Design review: a minibinder against a bacterial twin-arginine translocation pathway signal protein

Target, a bacterial twin-arginine translocation pathway signal protein: MRHLLLAALFLPASFVSGKLTAPREYRLRLFNTHTLERLDVVYRRGGVYDPGALMKLDLFLRDWRADRVKHYDPRLFDLLTELAAKAGRPEAEIHVVCGYRAPATNKSLRGRSSGVAEKSLHIKGAAVDIRLPGTRTSRLRDAALALKGGGVGYYARSDFLHVDIGRVRRW

Starting binder, a 69-residue design with three helices: MEKELDRKIKKLRRAIRKAARNGDAEIREIRFEQINDSLEKLLAKYKKTGDKKAYKRIKKLQKEMQKAA

Here is the predicted structure of the unmutated complex.
């Protein structure tokens, strides 16, 4: 009796859809090109983010030069999941070229460009530079542009794509 | 207004060329993102005024930057 009641309480009205469903899993497989670390994590189930998985992603995306961690807006992870699927590669390992840039690291790389506070979304935990091995970076750019999820910067010489969750724009 | 735009285009073209010469990919990313923010502001300004000639000049410069990135 108790086990049957508990099972009923944990199986909400998902039968209304005609399917027996666990919540959809949102998974990212990542490789960091600088630290050589890999992460494979389910970060979201249905509408609910997993706080432990998000902490692992924040650590993975840290500024490896400064050894500094920033909380990422999890909407960026949703964008990356959509992007891989849009590129026809929903299960592929995404190569991360750069995640978080601490303000001191960003200032050092920026140099003497003075006057205006730099507003890179890498500083805000809202941007990432990536490749998708097996997919040309120009094709990944086209998929990202079609999503209209934020800024898309294509760096053909360095062979990476910047994606962010800011204003829709391209460069 | 045309003289002001000429000065801004010249300055931005110099910035694009300087950024493109940098060997560090992350420095190039930072610089090109900044330059694009300036270009986007100019595009919005001249779209509002309806000055199609100025808009096309700025758009051409944006494409030049995209090739250099």
């Amino acid at each position: 009796m108790r086990h049957l009641l508990l099972a009923a309480l944990f199986l909400p009205a998902s039968f209304v859809s005609g399917k027996l469903t666990a919540p959809r899993e949102y998974r990212l497989r990542l490789f960091n090109t600088h630290t050589l670390e890999r992460l494979d994590v389910v970060y979201r189930r249905g509408g609910v983010y997993d706080p432990g998985a998000l902490m692992k992603l924040d650590l993975f995306l840290r500024d490896w030069r400064a050894d500094r961690v920033k909380h990422y807006d999890p909407r960026l992870f949703d964008l990356l999941t959509e992007l891989a699927a849009k590129a026809g590669r929903p299960e592929a390992e995404i190569h991360v070229v750069c995640g978080y840039r601490a303000p001191a690291t960003n200032k050092s790389l920026r140099g003497r460009s003075s006057g205006v506070a730099e507003k890179s979304l890498h500083i805000k935990g809202a941007a990432v530079d990536i490749r998708l091995p097996g997919t040309r970076t120009s094709r990944l750019r086209d998929a990202a542009l079609a999503l209209k999820g934020g800024g898309v910067g294509y760096y053909a010489r360095s062979d990476f794509l910047h994606v962010d969750i800011g204003r829709v724009r391209r460069w | 207004m045309e003289k002001e735009l000429d000065r801004k285009i010249k300055k931005l073209r110099r910035a694009i060329r300087k950024a493109a010469r940098n060997g560090d990919a992350e420095i190039r990313e930072i610089r090109f993102e900044q330059i694009n923010d300036s270009l986007e502001k100019l595009l919005a300004k001249y779209k509002k005024t309806g000055d199609k000639k100025a808009y096309k000049r700025i758009k051409k410069l944006q494409k030049e930057m995209q090739k250099a990135a």

The site combines the target's helical residues Leu109, Arg110 and His122, strands bearing Asp129, Tyr155, Phe160, His162, Arg169 and Trp171, and loops bearing Arg65, Arg101 and Arg157. It is rich in arginines and aromatic rings. The binder lays its second helix across this surface, and the end of its third helix reaches the target's Tyr155 and Trp171.

All complexes here are models, and the binding outcomes are computed from them, not measured. Each mutant is compared with the parent sequence, meaning the best design up to that point.

1. Ile27→Arg, Arg28→Tyr and Glu33→Gln together are predicted to impair binding. Gln33 still lies against the target's Trp171 but, being neutral, loses the salt bridge to Arg169. Tyr28 gives up the old contacts with target Arg157 and Ser158, while Arg27 stays beside Leu109 and bonds to its backbone. The binder also shifts, pulling its Ile30 off target Leu109 and Arg110, so the cost may be spread across the interface. The parent sequence stays.

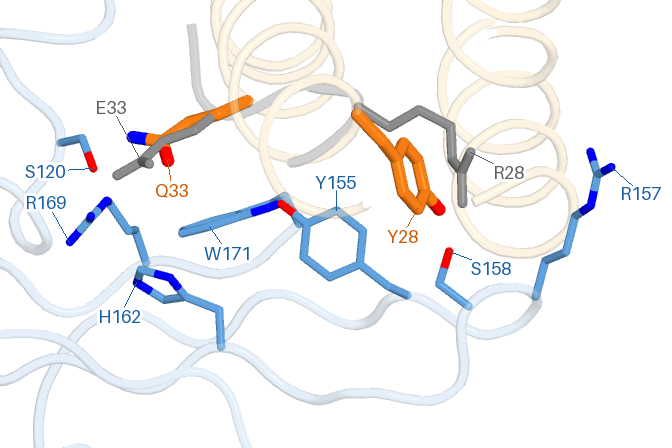
Glu33→Gln and Arg28→Tyr, with old side chains in gray, new ones in orange, and target residues including Arg157, Ser158, Arg169 and Trp171 in blue. Only one of the repeated predictions is pictured each time, with dashes for its possible hydrogen bonds; a bond that most other predictions lack is treated as absent in the text.

2. With Ile30→Glu and Glu33→His, computed binding goes down. Ile30 fits against the target's Arg101, Leu109 and Arg110; glutamate trades that nonpolar fit for a salt bridge to Arg101 and a hydrogen bond to Ser120. His33 keeps contact with target Trp171 but loses Arg169. The new polar bonds apparently do not repay these losses, and neither replacement is kept.

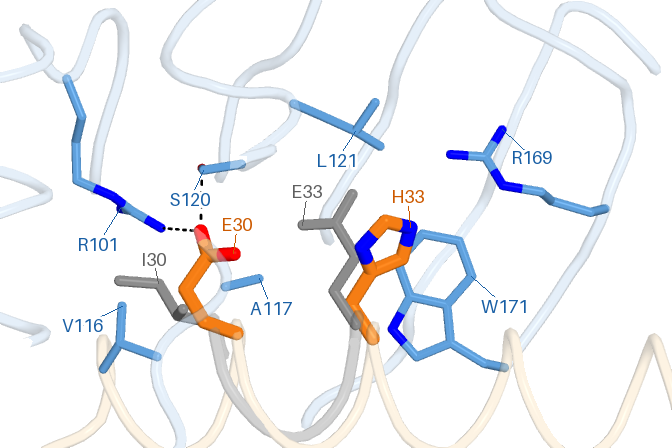
Ile30→Glu and Glu33→His near target Arg101, Ser120, Arg169 and Trp171.

3. The mutant carrying Arg28→Tyr and Glu29→Thr is expected to be a weaker binder and is set aside. Glu29 pairs with target Arg101, hydrogen-bonds to His122 and His162, and rests against Tyr155 and Phe160. The short, neutral threonine still reaches Arg101 and Tyr155 but loses the charge pairing and the histidines. Tyr28 drops the bond to target Ser158, and the binder's Glu26 leaves its salt bridges for target His34, Val97 and Phe160.

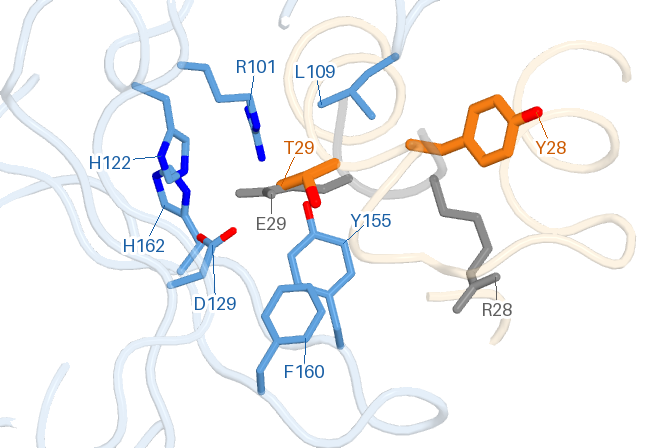
Glu29→Thr and Arg28→Tyr with target Arg101, His122, Tyr155 and His162.

4. Glu26→Leu with Glu29→Arg is far less likely to bind, by the model, and is dropped. The mutant has no reliable placement, so its contacts are unknown. The replacements remove the acids that pair with target Arg65 and Arg101, and in the parent's orientation a long cation would face Arg101. Charge repulsion and crowding are plausible causes.

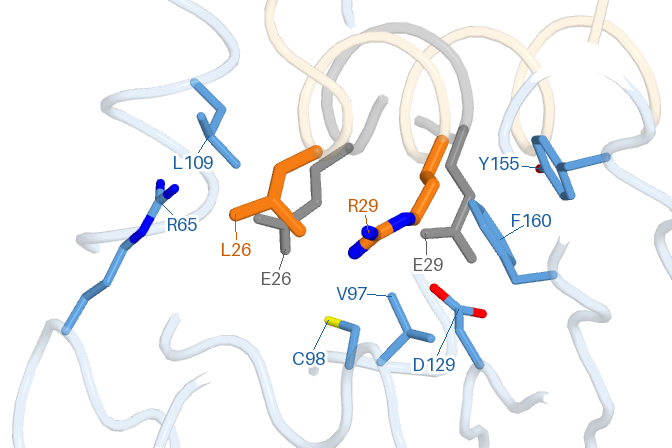
Glu29→Arg and Glu26→Leu beside target Arg65, Leu109, Asp129 and Tyr155.

5. Asp24→Thr and Ile30→Leu are predicted to impair binding severely. No dependable complex emerges, and the parent sequence stands. The binder's loop residue Asp24 only grazes target Leu109, whereas Ile30 sits among Arg101, Leu109 and Arg110. Leucine branches farther from the backbone and may fit that space badly, although the loop replacement could also be responsible.

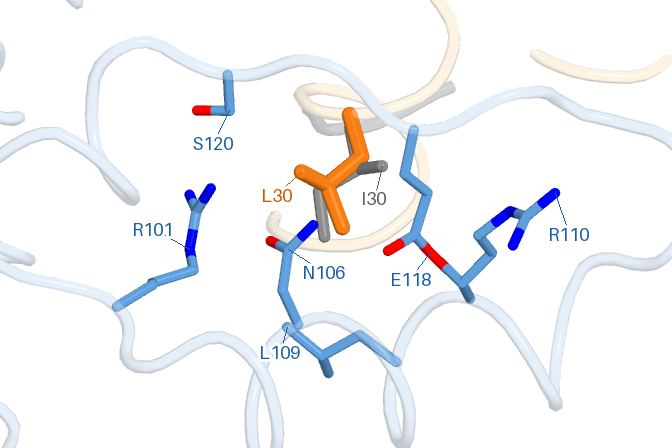
Ile30→Leu among target Arg101, Asn106, Leu109 and Arg110.

6. Combining Glu29→Asp, Glu33→Ile and Gln66→Glu sends computed binding sharply down. The model cannot place this mutant with confidence. Isoleucine cannot reproduce Glu33's salt bridge to target Arg169, aspartate shortens the reach toward Arg101, and Glu66 puts a charge where glutamine touches target Trp171. Their separate effects are unresolved, and the set is discarded.

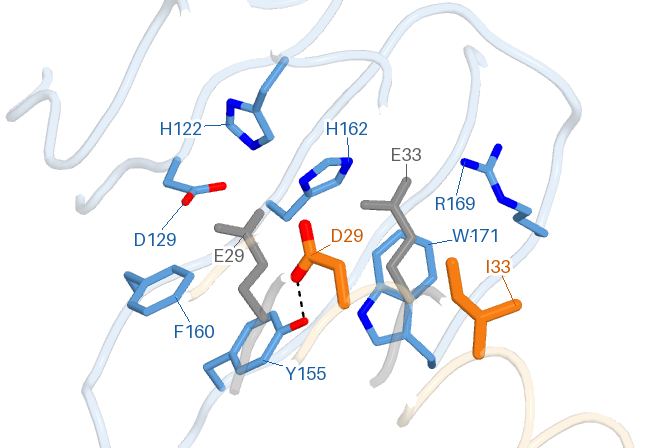
Glu29→Asp and Glu33→Ile with target His122, His162, Arg169 and Trp171.

7. Glu29→Tyr plus Ala69→Val is expected to give a much weaker binder and is not retained. Its position on the target is uncertain. Tyrosine probably cannot substitute for a carboxylate among target Arg101, His122 and His162, being both bulky and uncharged. Valine also enlarges the binder's last residue, which in the parent touches target Tyr155.

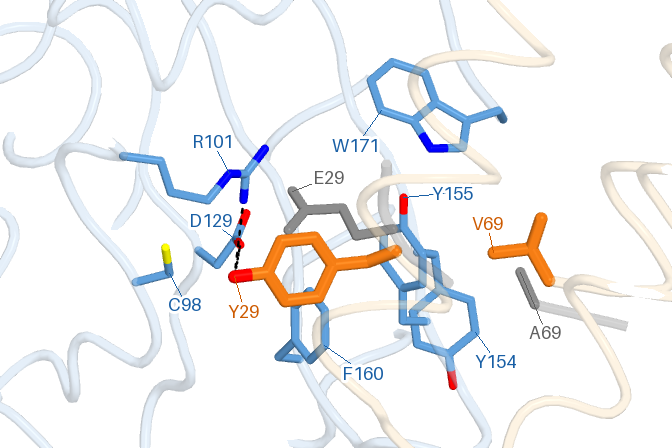
Glu29→Tyr and Ala69→Val near target Arg101, Tyr155, Phe160 and Trp171.

8. With Ile27→Leu and Glu29→Trp, the design is less likely to bind, by the model. Again there is no trustworthy arrangement to inspect. Leucine preserves the nonpolar character of the residue next to target Leu109, so suspicion falls mainly on the indole, which replaces an acid held by target Arg101 and the histidines. The parent sequence is unchanged.

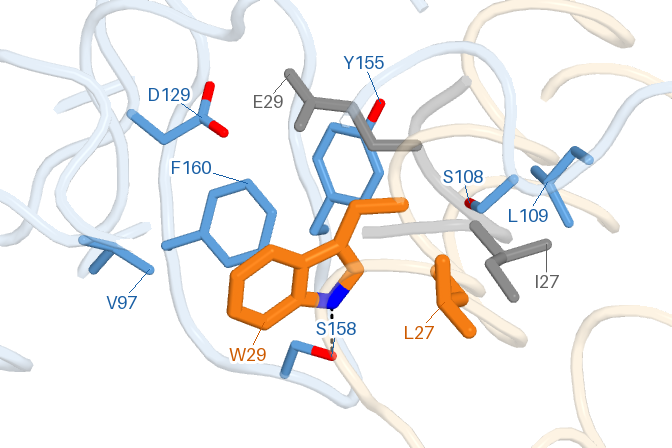
Glu29→Trp and Ile27→Leu alongside target Leu109, Asp129, Tyr155 and Phe160.

9. Gly23→Tyr and Glu33→Ile lower computed binding and are left behind. Gly23 brushes target Arg157, and tyrosine finds no lasting partner there. Ile33 maintains the contact with target Trp171 but forfeits the salt bridge to Arg169. As with glutamine and histidine at this position, touching the tryptophan seems insufficient without the charge, though each of those mutants carries other changes.

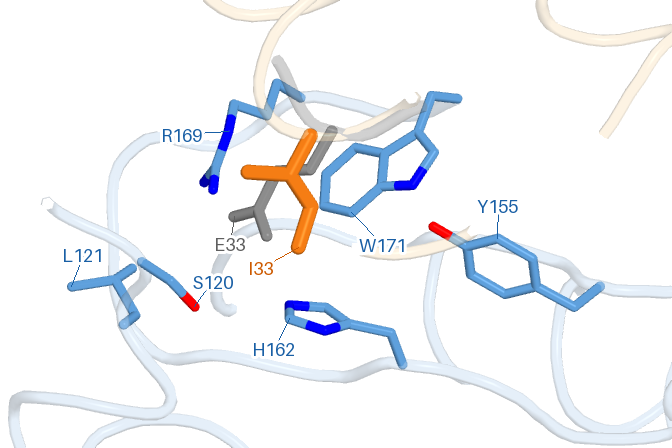
Glu33→Ile with target Ser120, Leu121, Arg169 and Trp171.

10. The combination of Glu26→Tyr, Ile30→Ala and Met65→Gln is predicted to impair binding. Tyr26 lies against target Arg65, Cys98 and Leu109 but cannot form glutamate's salt bridges. Ala30 falls short of target Arg101, Leu109 and Arg110, and Gln65 retains little of methionine's contact with Trp171. Lost charge pairing and lost nonpolar surface may both contribute. The parent sequence remains.

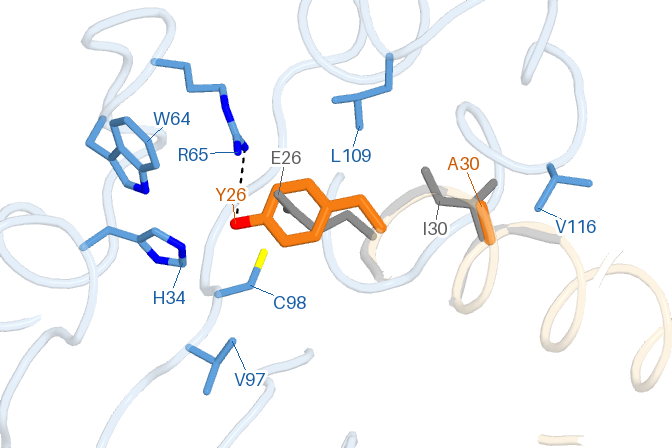
Glu26→Tyr and Ile30→Ala near target Arg65, Cys98, Leu109 and Val116.

11. Asp37→Asn and Glu40→Asp leave computed binding about the same. Both original residues, late in the second helix, have only marginal contact with the target. Asp40 forms salt bridges to target Arg167 and Arg169, while Asn37 skims Lys119. The new bridges bring no evident net gain, perhaps because water competes for charges at the rim, and the pair is not adopted.

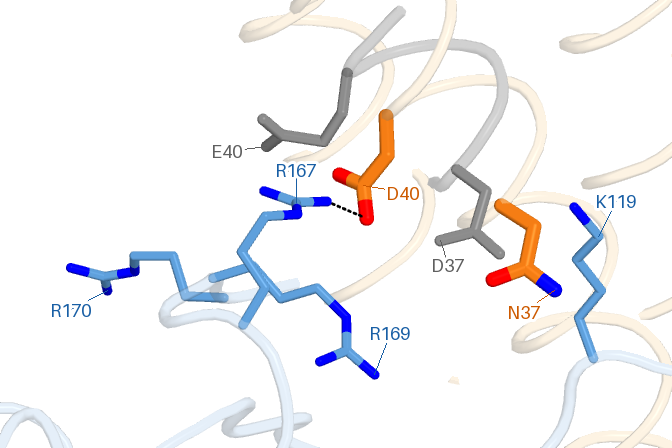
Glu40→Asp and Asp37→Asn with target Lys119, Arg167, Arg169 and Arg170.

12. A mutant with Glu29→Gln and Gln34→Arg is expected to be a weaker binder and goes no further. Gln29 hydrogen-bonds to target Arg101, His122 and Asp129, but lacks the salt bridge and the bond to His162. Arg34 exchanges target Glu118 for Ser113 and Val116. Since glutamine nearly matches glutamate in shape, the result suggests that charge matters at binder position 29, although Arg34 may share the cost.

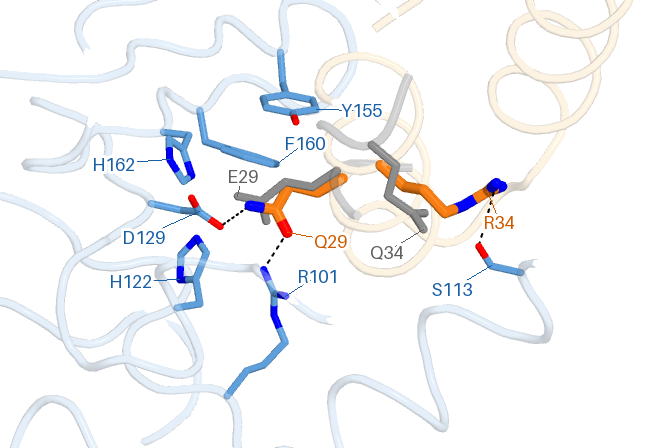
Glu29→Gln and Gln34→Arg beside target Arg101, Ser113, His122, Asp129 and His162.

13. Ile30→Val with Gln34→Gly is predicted to improve binding, and both enter the parent sequence. Valine, β-branched like isoleucine, preserves the contacts with target Arg101, Leu109 and Arg110. Gly34 gives up target Glu118 and makes a main-chain hydrogen bond with the backbone of Ala117. The binder's Glu33 and Ile35 now touch target Ser120 and Val116, respectively, though its Glu26 loses the bridge to Arg101. The smaller side chains plausibly let the helix settle closer to this target loop.

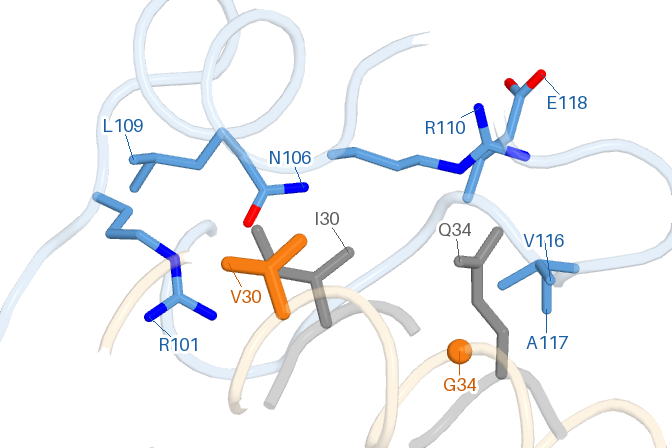
Ile30→Val and Gln34→Gly with target Arg101, Leu109, Arg110, Ala117 and Glu118.

14. With Ala25→Pro and Lys56→Arg, the design is about as likely to bind as its parent, by the model. Pro25 leans on target Ser158, which alanine hardly reaches, but the binder's Arg28 loses its hydrogen bond to that serine. Proline is probably tolerated because it sits at the start of the helix. Binder position 56 has no stable target contact either way, and neither change is kept.

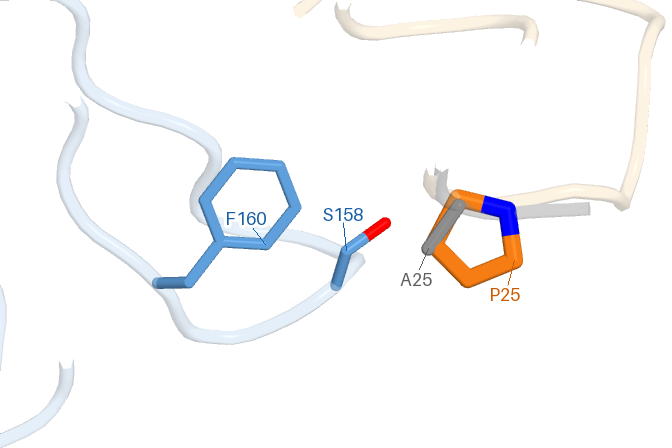
Ala25→Pro next to target Ser158 and Phe160.

15. Ile27→Thr, Glu29→Asp and Gln66→Arg raise computed binding, and all three are carried forward. Asp29 retains the links to target Arg101, His122 and His162, adds a hydrogen bond to Tyr155 and fits against His162. Arg66 spans target Trp171 and Arg170 despite the like charge, while Thr27 largely withdraws from Leu109. The shorter acid may suit the pocket better, but it cannot take sole credit. It also appears in mutant 6, where computed binding falls sharply, so the surrounding sequence seems to matter.

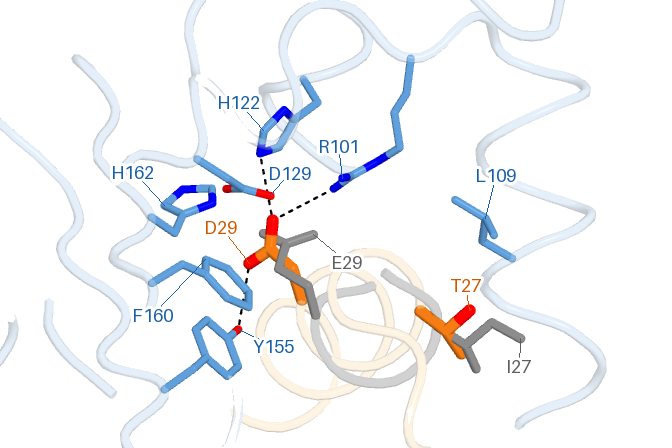
Glu29→Asp and Ile27→Thr among target Arg101, Leu109, His122, Tyr155 and His162.

16. Arg17→Lys, Asn22→Gln and Glu26→Ile are predicted to make little difference to binding, so the parent sequence stays. Binder positions 17 and 22 have no persistent target partner before or after. Ile26 remains against target Cys98 while losing the salt bridge to Arg65, which suggests that this bridge is dispensable in the present background.

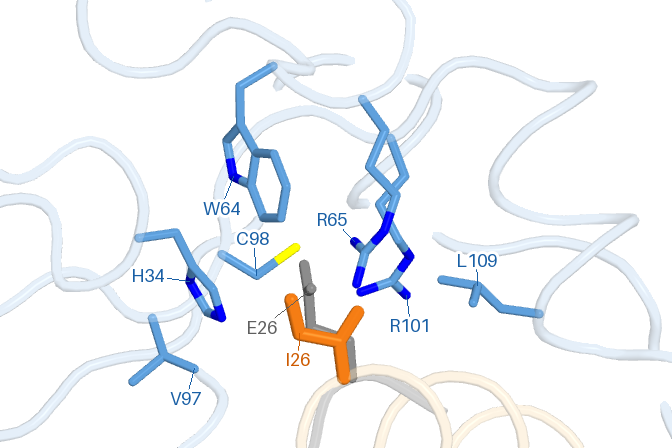
Glu26→Ile near target Arg65, Val97, Cys98 and Arg101.

17. After Ala25→Pro and Arg28→Ile, computed binding is essentially level. Proline touches target Phe160 as alanine does. Ile28 keeps arginine's contact with target Tyr155 but cannot hydrogen-bond to Ser158, and the binder's Val30 loses touch with target Asn106. Those lost contacts appear to carry little weight here. The replacements are not taken up.

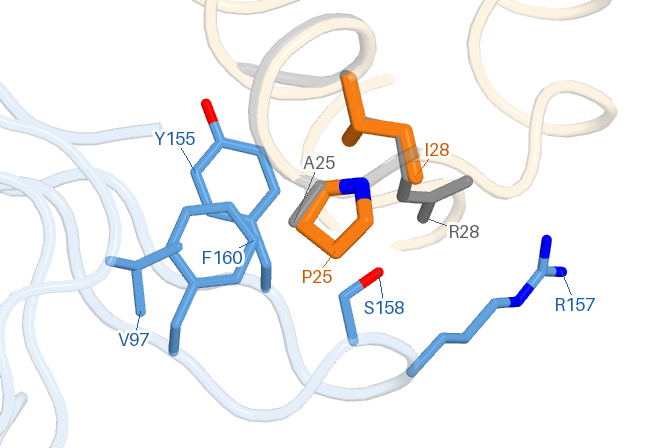
Arg28→Ile and Ala25→Pro with target Tyr155, Arg157, Ser158 and Phe160.

18. The mutant bearing Glu26→Ile, Arg28→Ile and Ile58→Ala is expected to be a far weaker binder and is discarded. It has no well-defined position on the target. The first two replacements are tolerated separately in mutants 16 and 17, but losing the bonds to target Arg65 and Ser158 together may be too much. Alternatively, the binder's Ile58, which has no steady contact with the target, may support the helical bundle in a way alanine cannot.

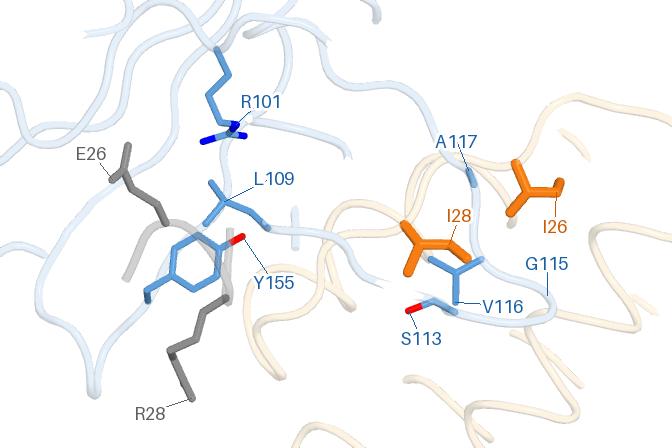
Glu26→Ile and Arg28→Ile, superimposed on the parent's pose, with target Arg101, Leu109, Val116 and Tyr155.

19. Gly23→Thr and Arg31→Leu make the design more likely to bind, by the model, and both are kept. Arg31 hydrogen-bonds to the backbone of target Leu109 and Arg110; leucine instead rests against Arg110. A nonpolar side chain may suit that arginine's hydrocarbon stem while removing positive charge near a basic surface. The binder's Arg28 loses contact with target Tyr155. Position 23 engages the target neither before nor after, so contacts cannot explain any part it plays.

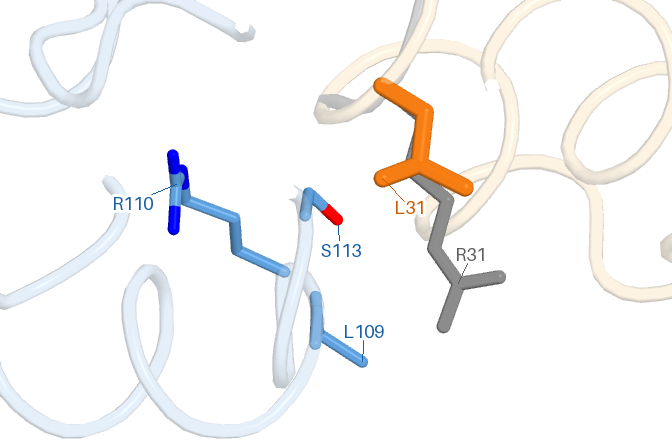
Arg31→Leu beside target Leu109, Arg110 and Ser113.

Mutant 19 is the best design overall and is predicted to bind far better than the start. It carries Gly23→Thr, Ile27→Thr, Glu29→Asp, Ile30→Val, Arg31→Leu, Gln34→Gly and Gln66→Arg.

Final sequence: MEKELDRKIKKLRRAIRKAARNTDAETRDVLFEGINDSLEKLLAKYKKTGDKKAYKRIKKLQKEMRKAA

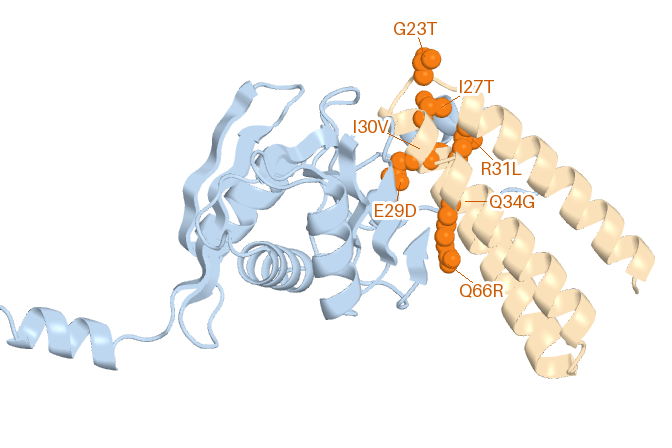
The whole final complex, with the target in pale blue, the binder in pale orange and side chains that differ from the start as orange spheres.

Because the replacements come in groups, preferences at single positions are inferences. The predictions favor an interface centered on two acids in the binder's second helix. Position 29 calls for a carboxylate, aspartate in the best design, to meet target Arg101, His122 and His162 beside Tyr155 and Phe160. Position 33 favors glutamate, which in the final model bridges target Arg101 and Arg169 while lying against Trp171.

Around these acids, the models favor a close fit: a β-branched hydrophobic residue at binder position 30 against target Leu109 and Arg110, leucine at 31, and glycine at 34 next to the backbone of target Ala117. The binder's Phe32 and Ala69 cover target Tyr155, and its Met65 and Arg66 cover Trp171. Binder positions 25, 26 and 28 appear more permissive, and added salt bridges from position 40 show no clear predicted benefit.

The predictions argue against neutral, aromatic or basic residues at binder position 29, loss of the charge at 33, and alanine, glutamate or leucine at 30. They also warn against removing the polar contacts at 26 and 28 while trimming Ile58.